# Editing an antibody Fv against a bacterial RNA-binding protein

The target, a bacterial RNA-binding protein: MQSGIRQQDAPLLQVWELWEKAVGEIIAENARPAAFKGKILLVHVNSSPWLHQLSFLKKDILARINRELGQDLVEEIKFKIGSI

The starting Fv, with VH and VL each numbered sequentially: VH: EVQLVESGPALVKPTQTLTLTCSFSGFSLGDSVTSDSWIRQPPGKALEWLALILDDDGDEYITYSSSLKTRLTISKDTSKSQVVLTMTNMDPVDTATYYCARATDSGSSSPGASDLWGRGTLVTVSS VL: QPVLTQPPSASGTPGQRVTISCSGSSSNIGASDASWYQQVPGTAPKLLIYGDDKRPSGVPDRFSGSKSATSASLAISGLQSEDEADYYCAAPDLILANVSVFGGGTKLTVL

Structure prediction before any mutation:
Amino acid sequence: MQSGIRQQDAPLLQVWELWEKAVGEIIAENARPAAFKGKILLVHVNSSPWLHQLSFLKKDILARINRELGQDLVEEIKFKIGSI
Amino acid sequence: EVQLVESGPALVKPTQTLTLTCSFSGFSLGDSVTSDSWIRQPPGKALEWLALILDDDGDEYITYSSSLKTRLTISKDTSKSQVVLTMTNMDPVDTATYYCARATDSGSSSPGASDLWGRGTLVTVSS
Amino acid sequence: QPVLTQPPSASGTPGQRVTISCSGSSSNIGASDASWYQQVPGTAPKLLIYGDDKRPSGVPDRFSGSKSATSASLAISGLQSEDEADYYCAAPDLILANVSVFGGGTKLTVL
Repeated sequence: MQSGIRQQDAPLLQVWELWEKAVGEIIAENARPAAFKGKILLVHVNSSPWLHQLSFLKKDILARINRELGQDLVEEIKFKIGSI
Repeated sequence: EVQLVESGPALVKPTQTLTLTCSFSGFSLGDSVTSDSWIRQPPGKALEWLALILDDDGDEYITYSSSLKTRLTISKDTSKSQVVLTMTNMDPVDTATYYCARATDSGSSSPGASDLWGRGTLVTVSS
Repeated sequence: QPVLTQPPSASGTPGQRVTISCSGSSSNIGASDASWYQQVPGTAPKLLIYGDDKRPSGVPDRFSGSKSATSASLAISGLQSEDEADYYCAAPDLILANVSVFGGGTKLTVL
């Protein structure tokens, strides 16, 4: 039950649970949060075309994730080709 | 208004290396993410994407057409407002009009759907 | 062979509605956004549709795009003589790892 978890206790878990809602099903099939260090969210992407497209959407994705989180927890997103 | 102009040789001999330059003029995009592409079109045939260089605040990401990857190099010089394509080992089948194109994240386009194109430059590869 | 399949030609009379199809696969149109370009012979392509169904500023609303599964469609309503051109669909391809793959083009003739 996530309702008992404070935001500072498990921020990556919160992002994971809200990811598809924030970015939509198509992006979620091709990109997934992998780590959260400080306020930098690392997102793995499964192909170069998606890495380029998500770089264009970076500001929108950041805004959507923070809106779902209810606060500005993420300040920066980094994309990297990797396992989803 | 941003404009793109392709420049390079109109005639290239087989086996030579082609170098094309895309020059940008107009306003700076500031902190926008930019995507600069090269696309070619053989006479009477379909468009073919060649290469893309994406620039996100100095972080560059490059992707090449899988079929031409070993022959292509793309680079960007922001101080000169130029993007350069190099294509090695030219062959008569490479005869085409070559276009550069740009998309930005401040626009409504995507890296693969550029709304700003140069007029193109015809490159003929002949002995 | 172009990765995306389009009919080689289409035609209509002024005022009619025409559609141009673009058939792809799960690795391109089925996985990402389709776009459409208009090319008047001797000129650079012009972006008409991006994001499956969105128009850039300056493109008339009589141009519309749609997508279903692995196919995309461009519709032109109220056909005009200046619409006579070549039309190309495009999409990323995740298997080829190409940012853009194109259709073979459709030559639209306005009768």

All structures and binding outcomes here are computed estimates, and none has been tested by experiment.

## VH D59P and VL S32T

Is this pair an upgrade on the baseline, the best design so far? No, it is a predicted downgrade.

VH Asp59, in CDR-H2, forms a salt bridge with target Lys78, while VL Ser32 in CDR-L1 only grazes target Gln53. The edited design has no reliable pose. Proline removes the charge and restricts the backbone, making it the likelier culprit, though neither edit is tested alone.

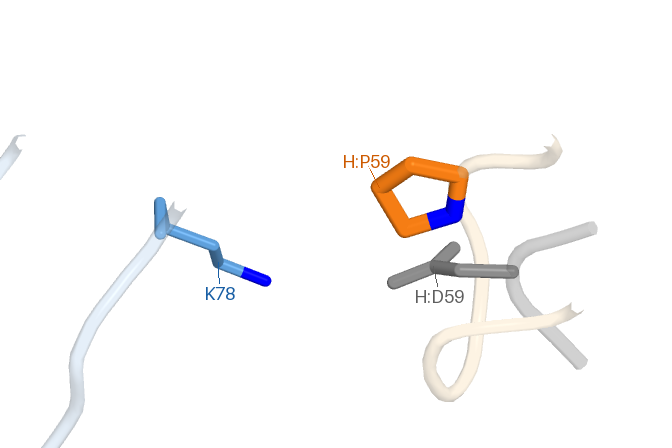
VH D59P near target Lys78, with the old side chain gray, the new one orange and target residues blue. Dashes in these pictures mark polar contacts in a single prediction; the text follows the consensus of the predictions, so the two can differ.

## VH L54R

Should L54R bind worse than the baseline? Yes, it is predicted to bind far worse.

VH Leu54 in CDR-H2 rests against His52, Ser55 and Phe56 on a target helix. With arginine, no dependable binding mode emerges. A long, charged side chain is probably hard to accommodate where leucine covers two rings.

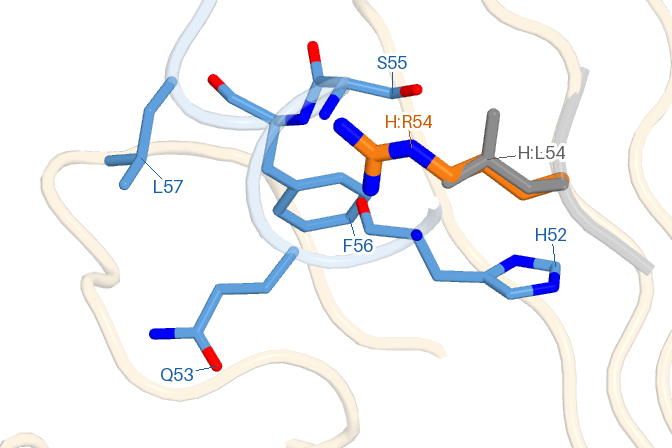
VH L54R laid onto the baseline pose, by target His52, Ser55 and Phe56.

## VH A103V

True or false: A103V would outperform the baseline. False, it is expected to underperform.

VH Ala103 in CDR-H3 lies against target Phe56. Valine keeps the nonpolar character, yet the pose becomes uncertain. There may simply be no room for two more methyl groups beside the ring.

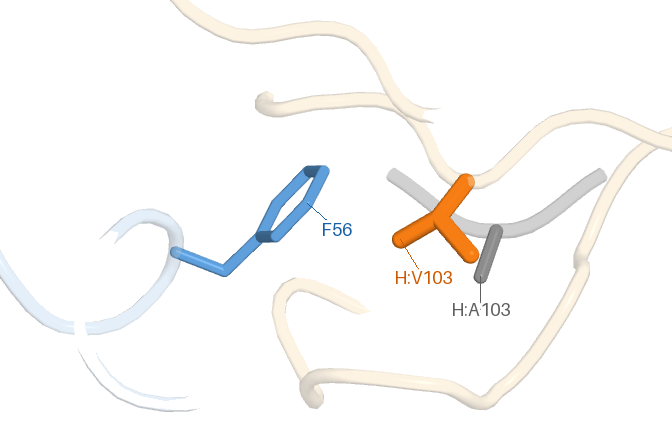
VH A103V beside target Phe56.

## VH L54Q and D56G

Is binding stronger or weaker with these edits? Weaker, by prediction.

Both change working CDR-H2 residues: Leu54 covers the target helix, and Asp56 pairs with target Lys58. Glutamine makes the first contact polar, and glycine removes the second's charge. The design has no well-defined pose, and either loss could be responsible.

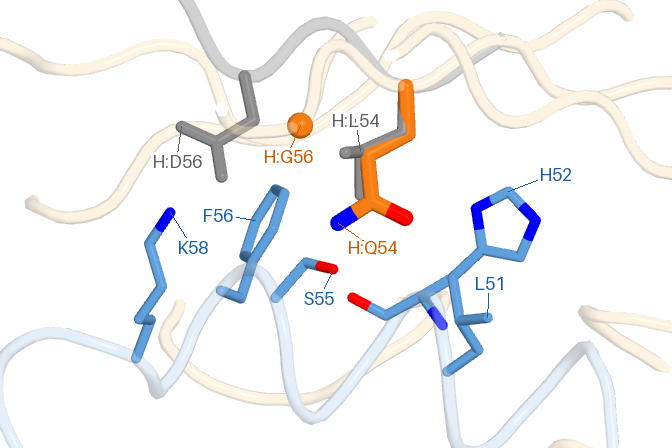
VH L54Q and D56G laid onto the baseline pose, near target His52, Phe56 and Lys58.

## VH V33Y

Which binds more strongly, V33Y or the baseline? The baseline, by a large predicted margin.

VH Val33 in CDR-H1 fits against target Ser55 and Phe56. With tyrosine, the antibody cannot be placed reliably. Pairing two aromatic rings is attractive in principle, but the space here seems suited to something compact.

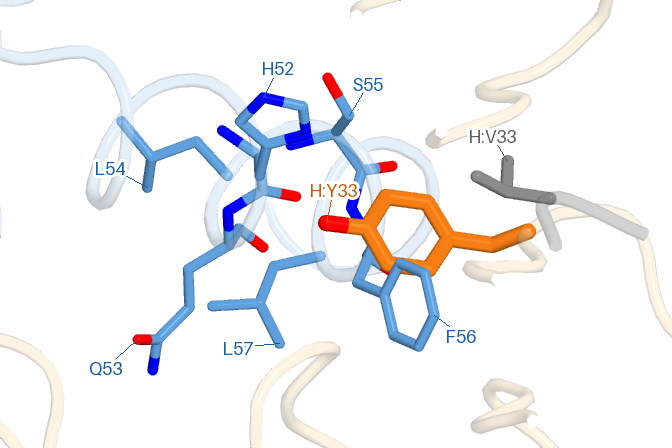
VH V33Y laid onto the baseline pose, by target Ser55 and Phe56.

## VH A113L and VL D33F

Do these edits bring about stronger binding? Yes, stronger binding is predicted, and this design becomes the baseline.

VH Ala113 in CDR-H3 has no lasting contact, whereas leucine reaches target Phe56. VL Asp33 in CDR-L1 only brushes target Gln53. Phenylalanine there nestles against target Ile27, Trp50, Gln53 and Leu57, and makes a backbone hydrogen bond to Gln53. Both edits plausibly bury more nonpolar surface, but the credit cannot be divided.

Elsewhere, VH Ser35 replaces VH Thr63 as the hydrogen-bond partner of target His52, and VH Asp57 takes over target Lys78 from VH Asp59. VL Ala31 gains a backbone hydrogen bond to target Trp50, while VH Asp105 loses its packing on target Phe56.

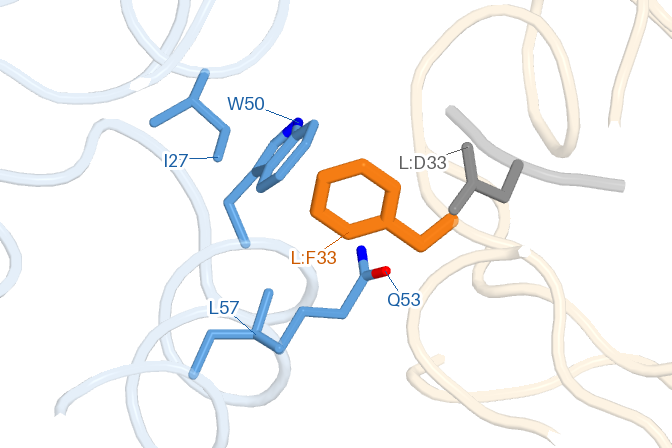
VL D33F among target Ile27, Trp50, Gln53 and Leu57.

## VL S32D

Is S32D an upgrade? No, the prediction is more of a sidegrade, so the baseline stays.

VL Ser32 skims target Trp50 and Gln53. Aspartate hydrogen-bonds to both and leans on the tryptophan. However, VL Ala31 loses its bond to that same tryptophan, VH Asp57 its salt bridge to target Lys78, and VH Leu113 its contact with target Phe56. Gains and losses appear to cancel.

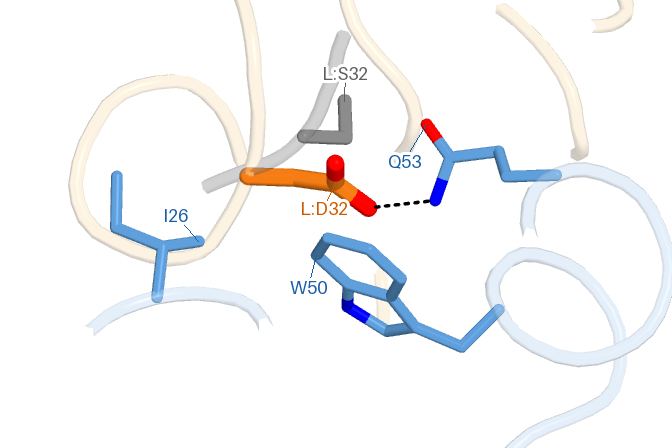
VL S32D near target Ile26, Trp50 and Gln53.

## VH L54I and D105A

Would you expect this design to bind worse than the baseline? Yes, it is predicted to.

VH Leu54 now spans target Leu51, His52, Ser55 and Phe56, but isoleucine holds only the first two. In CDR-H3, Asp105 grazes target Phe56 and Lys59, while alanine meets target Ser55. VH Val33 and Ser35 also lose Phe56, and new contacts from VH Tyr61 and VL Tyr50 apparently fail to compensate. Leucine's shape may matter as well as its hydrophobicity, although the second edit clouds that inference.

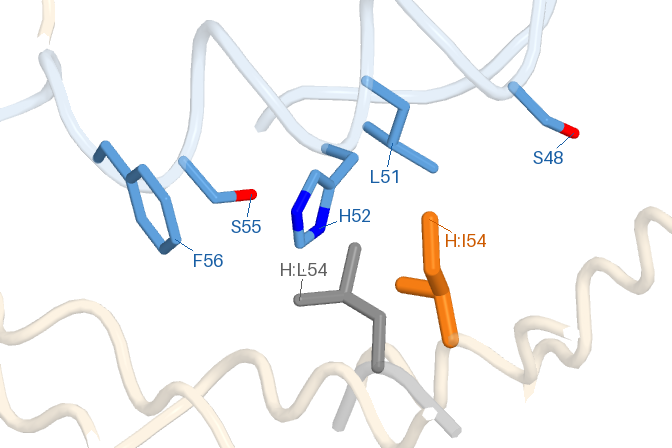
VH L54I by target Leu51, His52, Ser55 and Phe56.

## VH L113P

True or false: L113P would bind better than the baseline. False, it is modelled as binding worse.

Leucine and proline both touch target Phe56, so the contacts do not explain the drop. Proline may distort CDR-H3 by constraining its backbone and removing a hydrogen-bond donor.

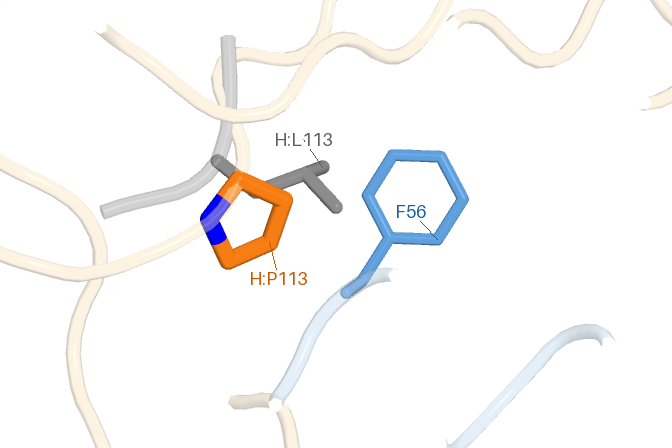
VH L113P beside target Phe56.

## VH T104W and VL Y50V

Do these edits make binding stronger or weaker? Neither; predicted binding is about equal, and they are not kept.

VH Thr104 in CDR-H3 hardly reaches target Phe56, and tryptophan does no more despite its size. In the VL framework, valine gives up the contact of Tyr50 with target Leu57. That contact may be dispensable, unless the tryptophan somehow offsets its loss.

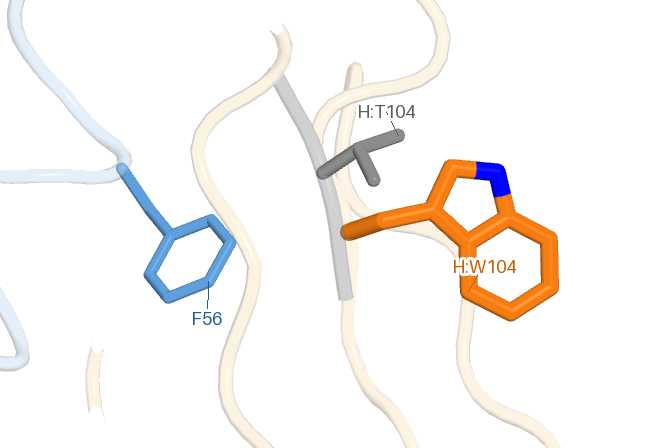
VH T104W near target Phe56.

## VL D93K

Which ranks higher for binding, D93K or the baseline? The baseline is predicted to be far stronger.

VL Asp93 in CDR-L3 makes only glancing contact with target Pro49, yet lysine leaves no trustworthy pose. So small a contact cannot account for this. Reversing the charge might disturb the loop, or be unfavorable near a target surface bearing several lysines.

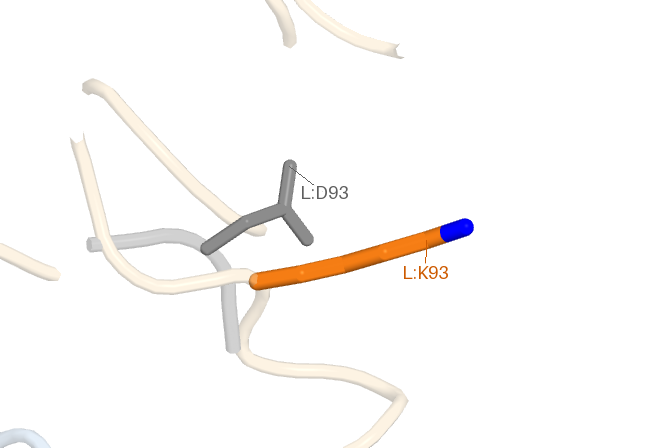
VL D93K, with no target residue close enough to be drawn.

## VL G30D

Does G30D strengthen binding? No, predicted binding matches the baseline, which is retained.

Glycine and aspartate at this CDR-L1 position both just brush target Ile26. The site seems peripheral enough to tolerate a charge without profiting from it.

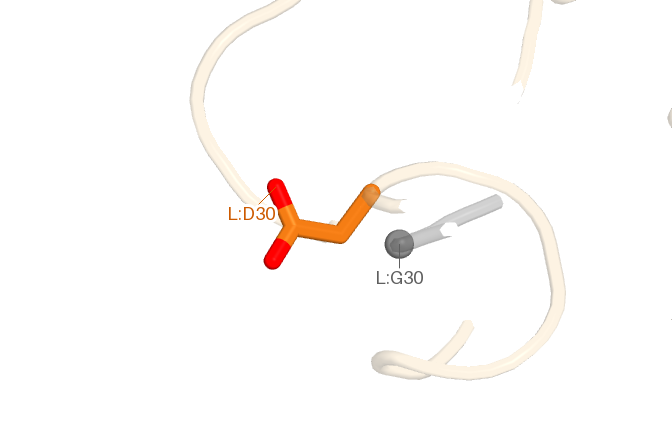
VL G30D, with no target residue near enough to show.

## VH Y61M and VL V99Q

Is this combination an upgrade? No, it is a computed downgrade.

In the baseline, VH Tyr61 in CDR-H2 contacts target Leu51, and VL Val99 in CDR-L3 contacts target His52. The edited antibody adopts a different pose, with methionine against target Ser55 and Phe56 and glutamine lacking a steady partner. The old residues may help set the orientation, but their roles cannot be separated here.

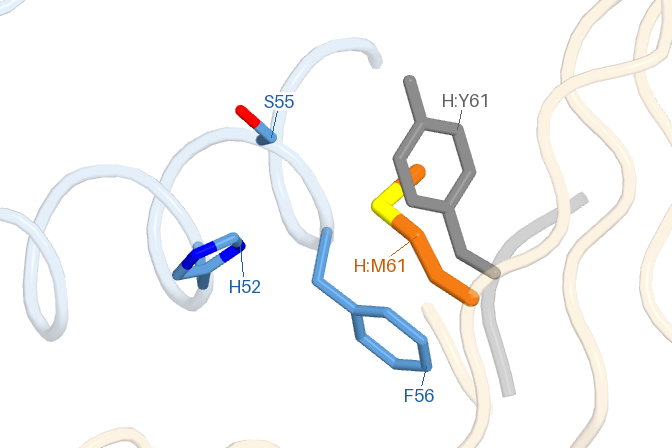
VH Y61M near target His52, Ser55 and Phe56, with the old binder laid onto the new pose.

## VH T104M

Should T104M bind less well than the baseline? Yes, weaker binding is expected.

Methionine loses threonine's faint touch on target Phe56. VH Val33 also comes away from target Ser55 and Phe56, and VH Ser35 loses its hydrogen bond to target His52. The harm therefore looks indirect. Size alone is a poor explanation, since the design carrying the larger tryptophan holds level.

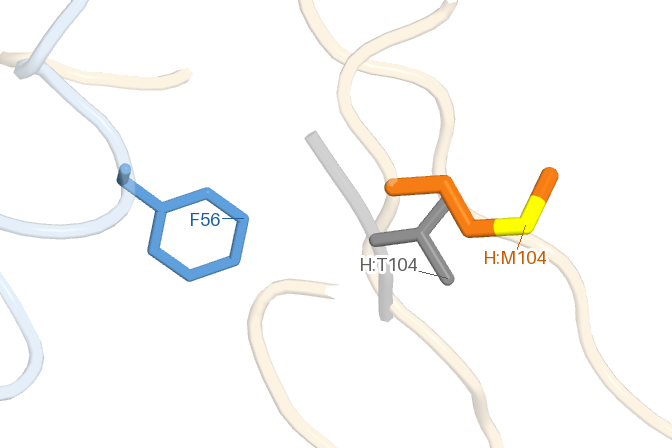
VH T104M near target Phe56.

## VH L54G and D56N

True or false: this pair would beat the baseline. False, it is predicted to fall short.

Glycine abandons all of VH Leu54's packing on the target helix. Asparagine trades VH Asp56's salt bridge to target Lys58 for a hydrogen bond to target Ser55. The pose shifts, and although VH Asp57 picks up Lys58, hydrogen bonds to target Trp50, His52 and Gln53 disappear. Losses reaching both antibody chains suggest that this part of CDR-H2 helps seat the whole interface.

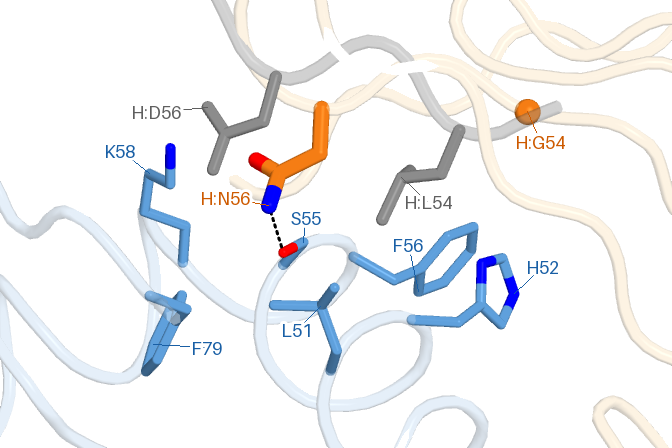
VH L54G and D56N near target Leu51, His52, Ser55, Phe56 and Lys58.

## VH D31A

Is binding stronger or weaker with D31A? Stronger, by prediction, so this becomes the baseline.

Neither aspartate nor alanine at this CDR-H1 position keeps a contact with the target. The changes occur elsewhere: VH Asp105 regains target Phe56, VL Lys54 forms a salt bridge with target Asp60, and VL Val99 leaves target His52. Removing the charge may let the loops settle differently, but no direct contact explains the gain.

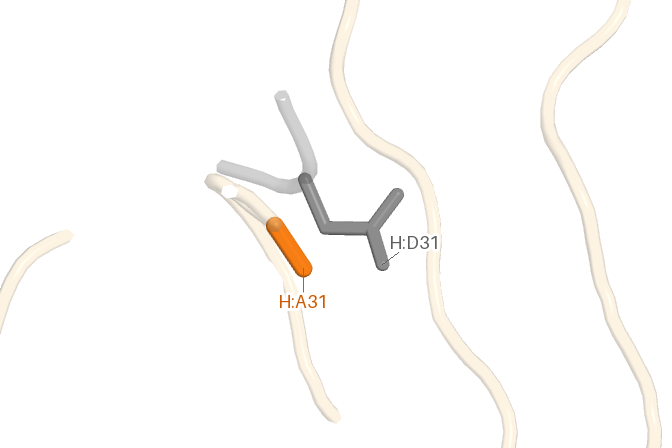
VH D31A, with no target residue close enough to appear.

## VH G107L

Which binds more tightly, G107L or the baseline? The baseline, according to the prediction.

VH Gly107 in CDR-H3 grazes target Lys59, and leucine finds no stable partner. The two contacts just gained, to target Phe56 and Asp60, vanish along with VL Pro92's packing on target Pro49, though VL Val99 returns to target His52. Glycine may allow a loop shape that leucine disfavors.

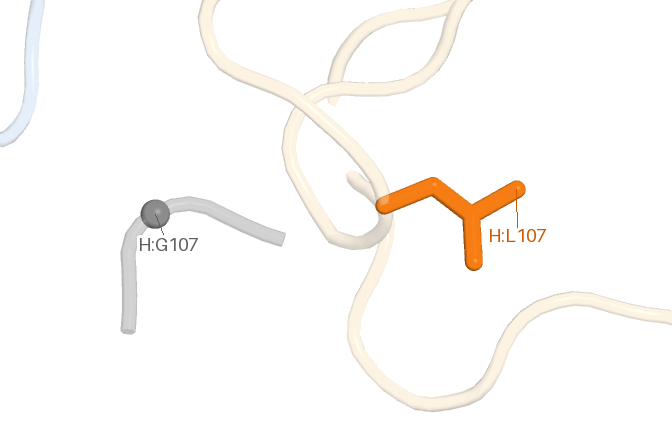
VH G107L with the old binder laid onto the new pose and no target residue near enough to draw.

## VH Y61H

Does Y61H lead to stronger binding? Yes, stronger binding is predicted, and the edit is kept.

Histidine preserves tyrosine's packing against target Leu51 and adds a hydrogen bond to target Ser48. Its smaller ring probably suits this spot because it offers both a flat face for the leucine and a nitrogen within reach of the serine.

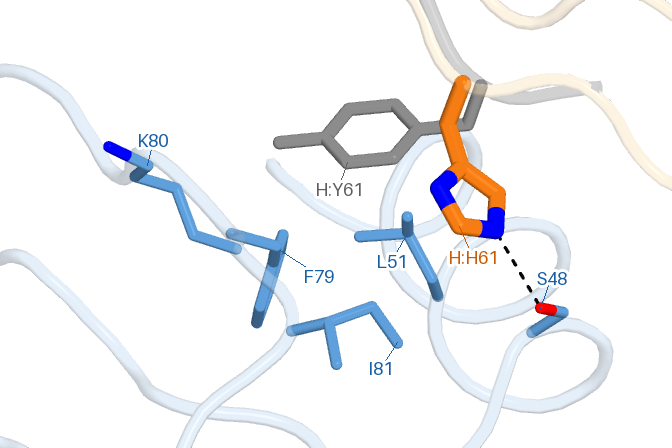
VH Y61H near target Ser48, Leu51 and Ile81.

## The resulting design

The best design carries VH D31A, Y61H and A113L with VL D33F. It has a confidently modelled interface and is predicted to bind far better than the starting antibody.

Its sequence: VH: EVQLVESGPALVKPTQTLTLTCSFSGFSLGASVTSDSWIRQPPGKALEWLALILDDDGDEHITYSSSLKTRLTISKDTSKSQVVLTMTNMDPVDTATYYCARATDSGSSSPGLSDLWGRGTLVTVSS VL: QPVLTQPPSASGTPGQRVTISCSGSSSNIGASFASWYQQVPGTAPKLLIYGDDKRPSGVPDRFSGSKSATSASLAISGLQSEDEADYYCAAPDLILANVSVFGGGTKLTVL

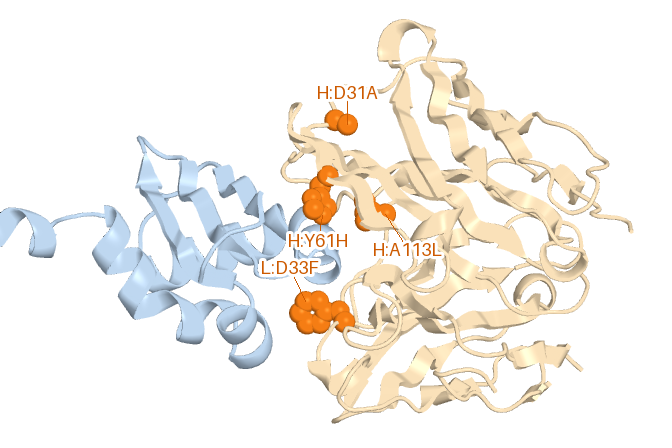
The final complex, with the target pale blue, the binder pale orange and side chains that differ from the start as orange spheres.

## What this target wants

The predictions favor close, largely nonpolar coverage of the target's helical surface from Ser48 to Leu57. Around target His52 and Phe56, they favor compact residues at VH Val33, Ser35 and Ala103, with leucine at VH 54 and 113. An aromatic ring at VL 33 suits the patch formed by target Ile27, Trp50 and Leu57, though it is introduced only alongside VH Leu113.

Polar partners complete the modelled interface: VH Ser35 for target His52, VH His61 for target Ser48, and acidic VH Asp56 for target Lys58 and Lys78. Away from direct contact, alanine is preferred to aspartate at VH 31.

The predictions argue against added bulk at VH 33 or 103, methionine at VH 104, leucine at VH 107, proline at VH 113, and positive charge at VH 54 or VL 93. Every design that replaces VH Leu54 fares worse, and extra hydrogen bonds offer no predicted gain when existing contacts are lost in exchange.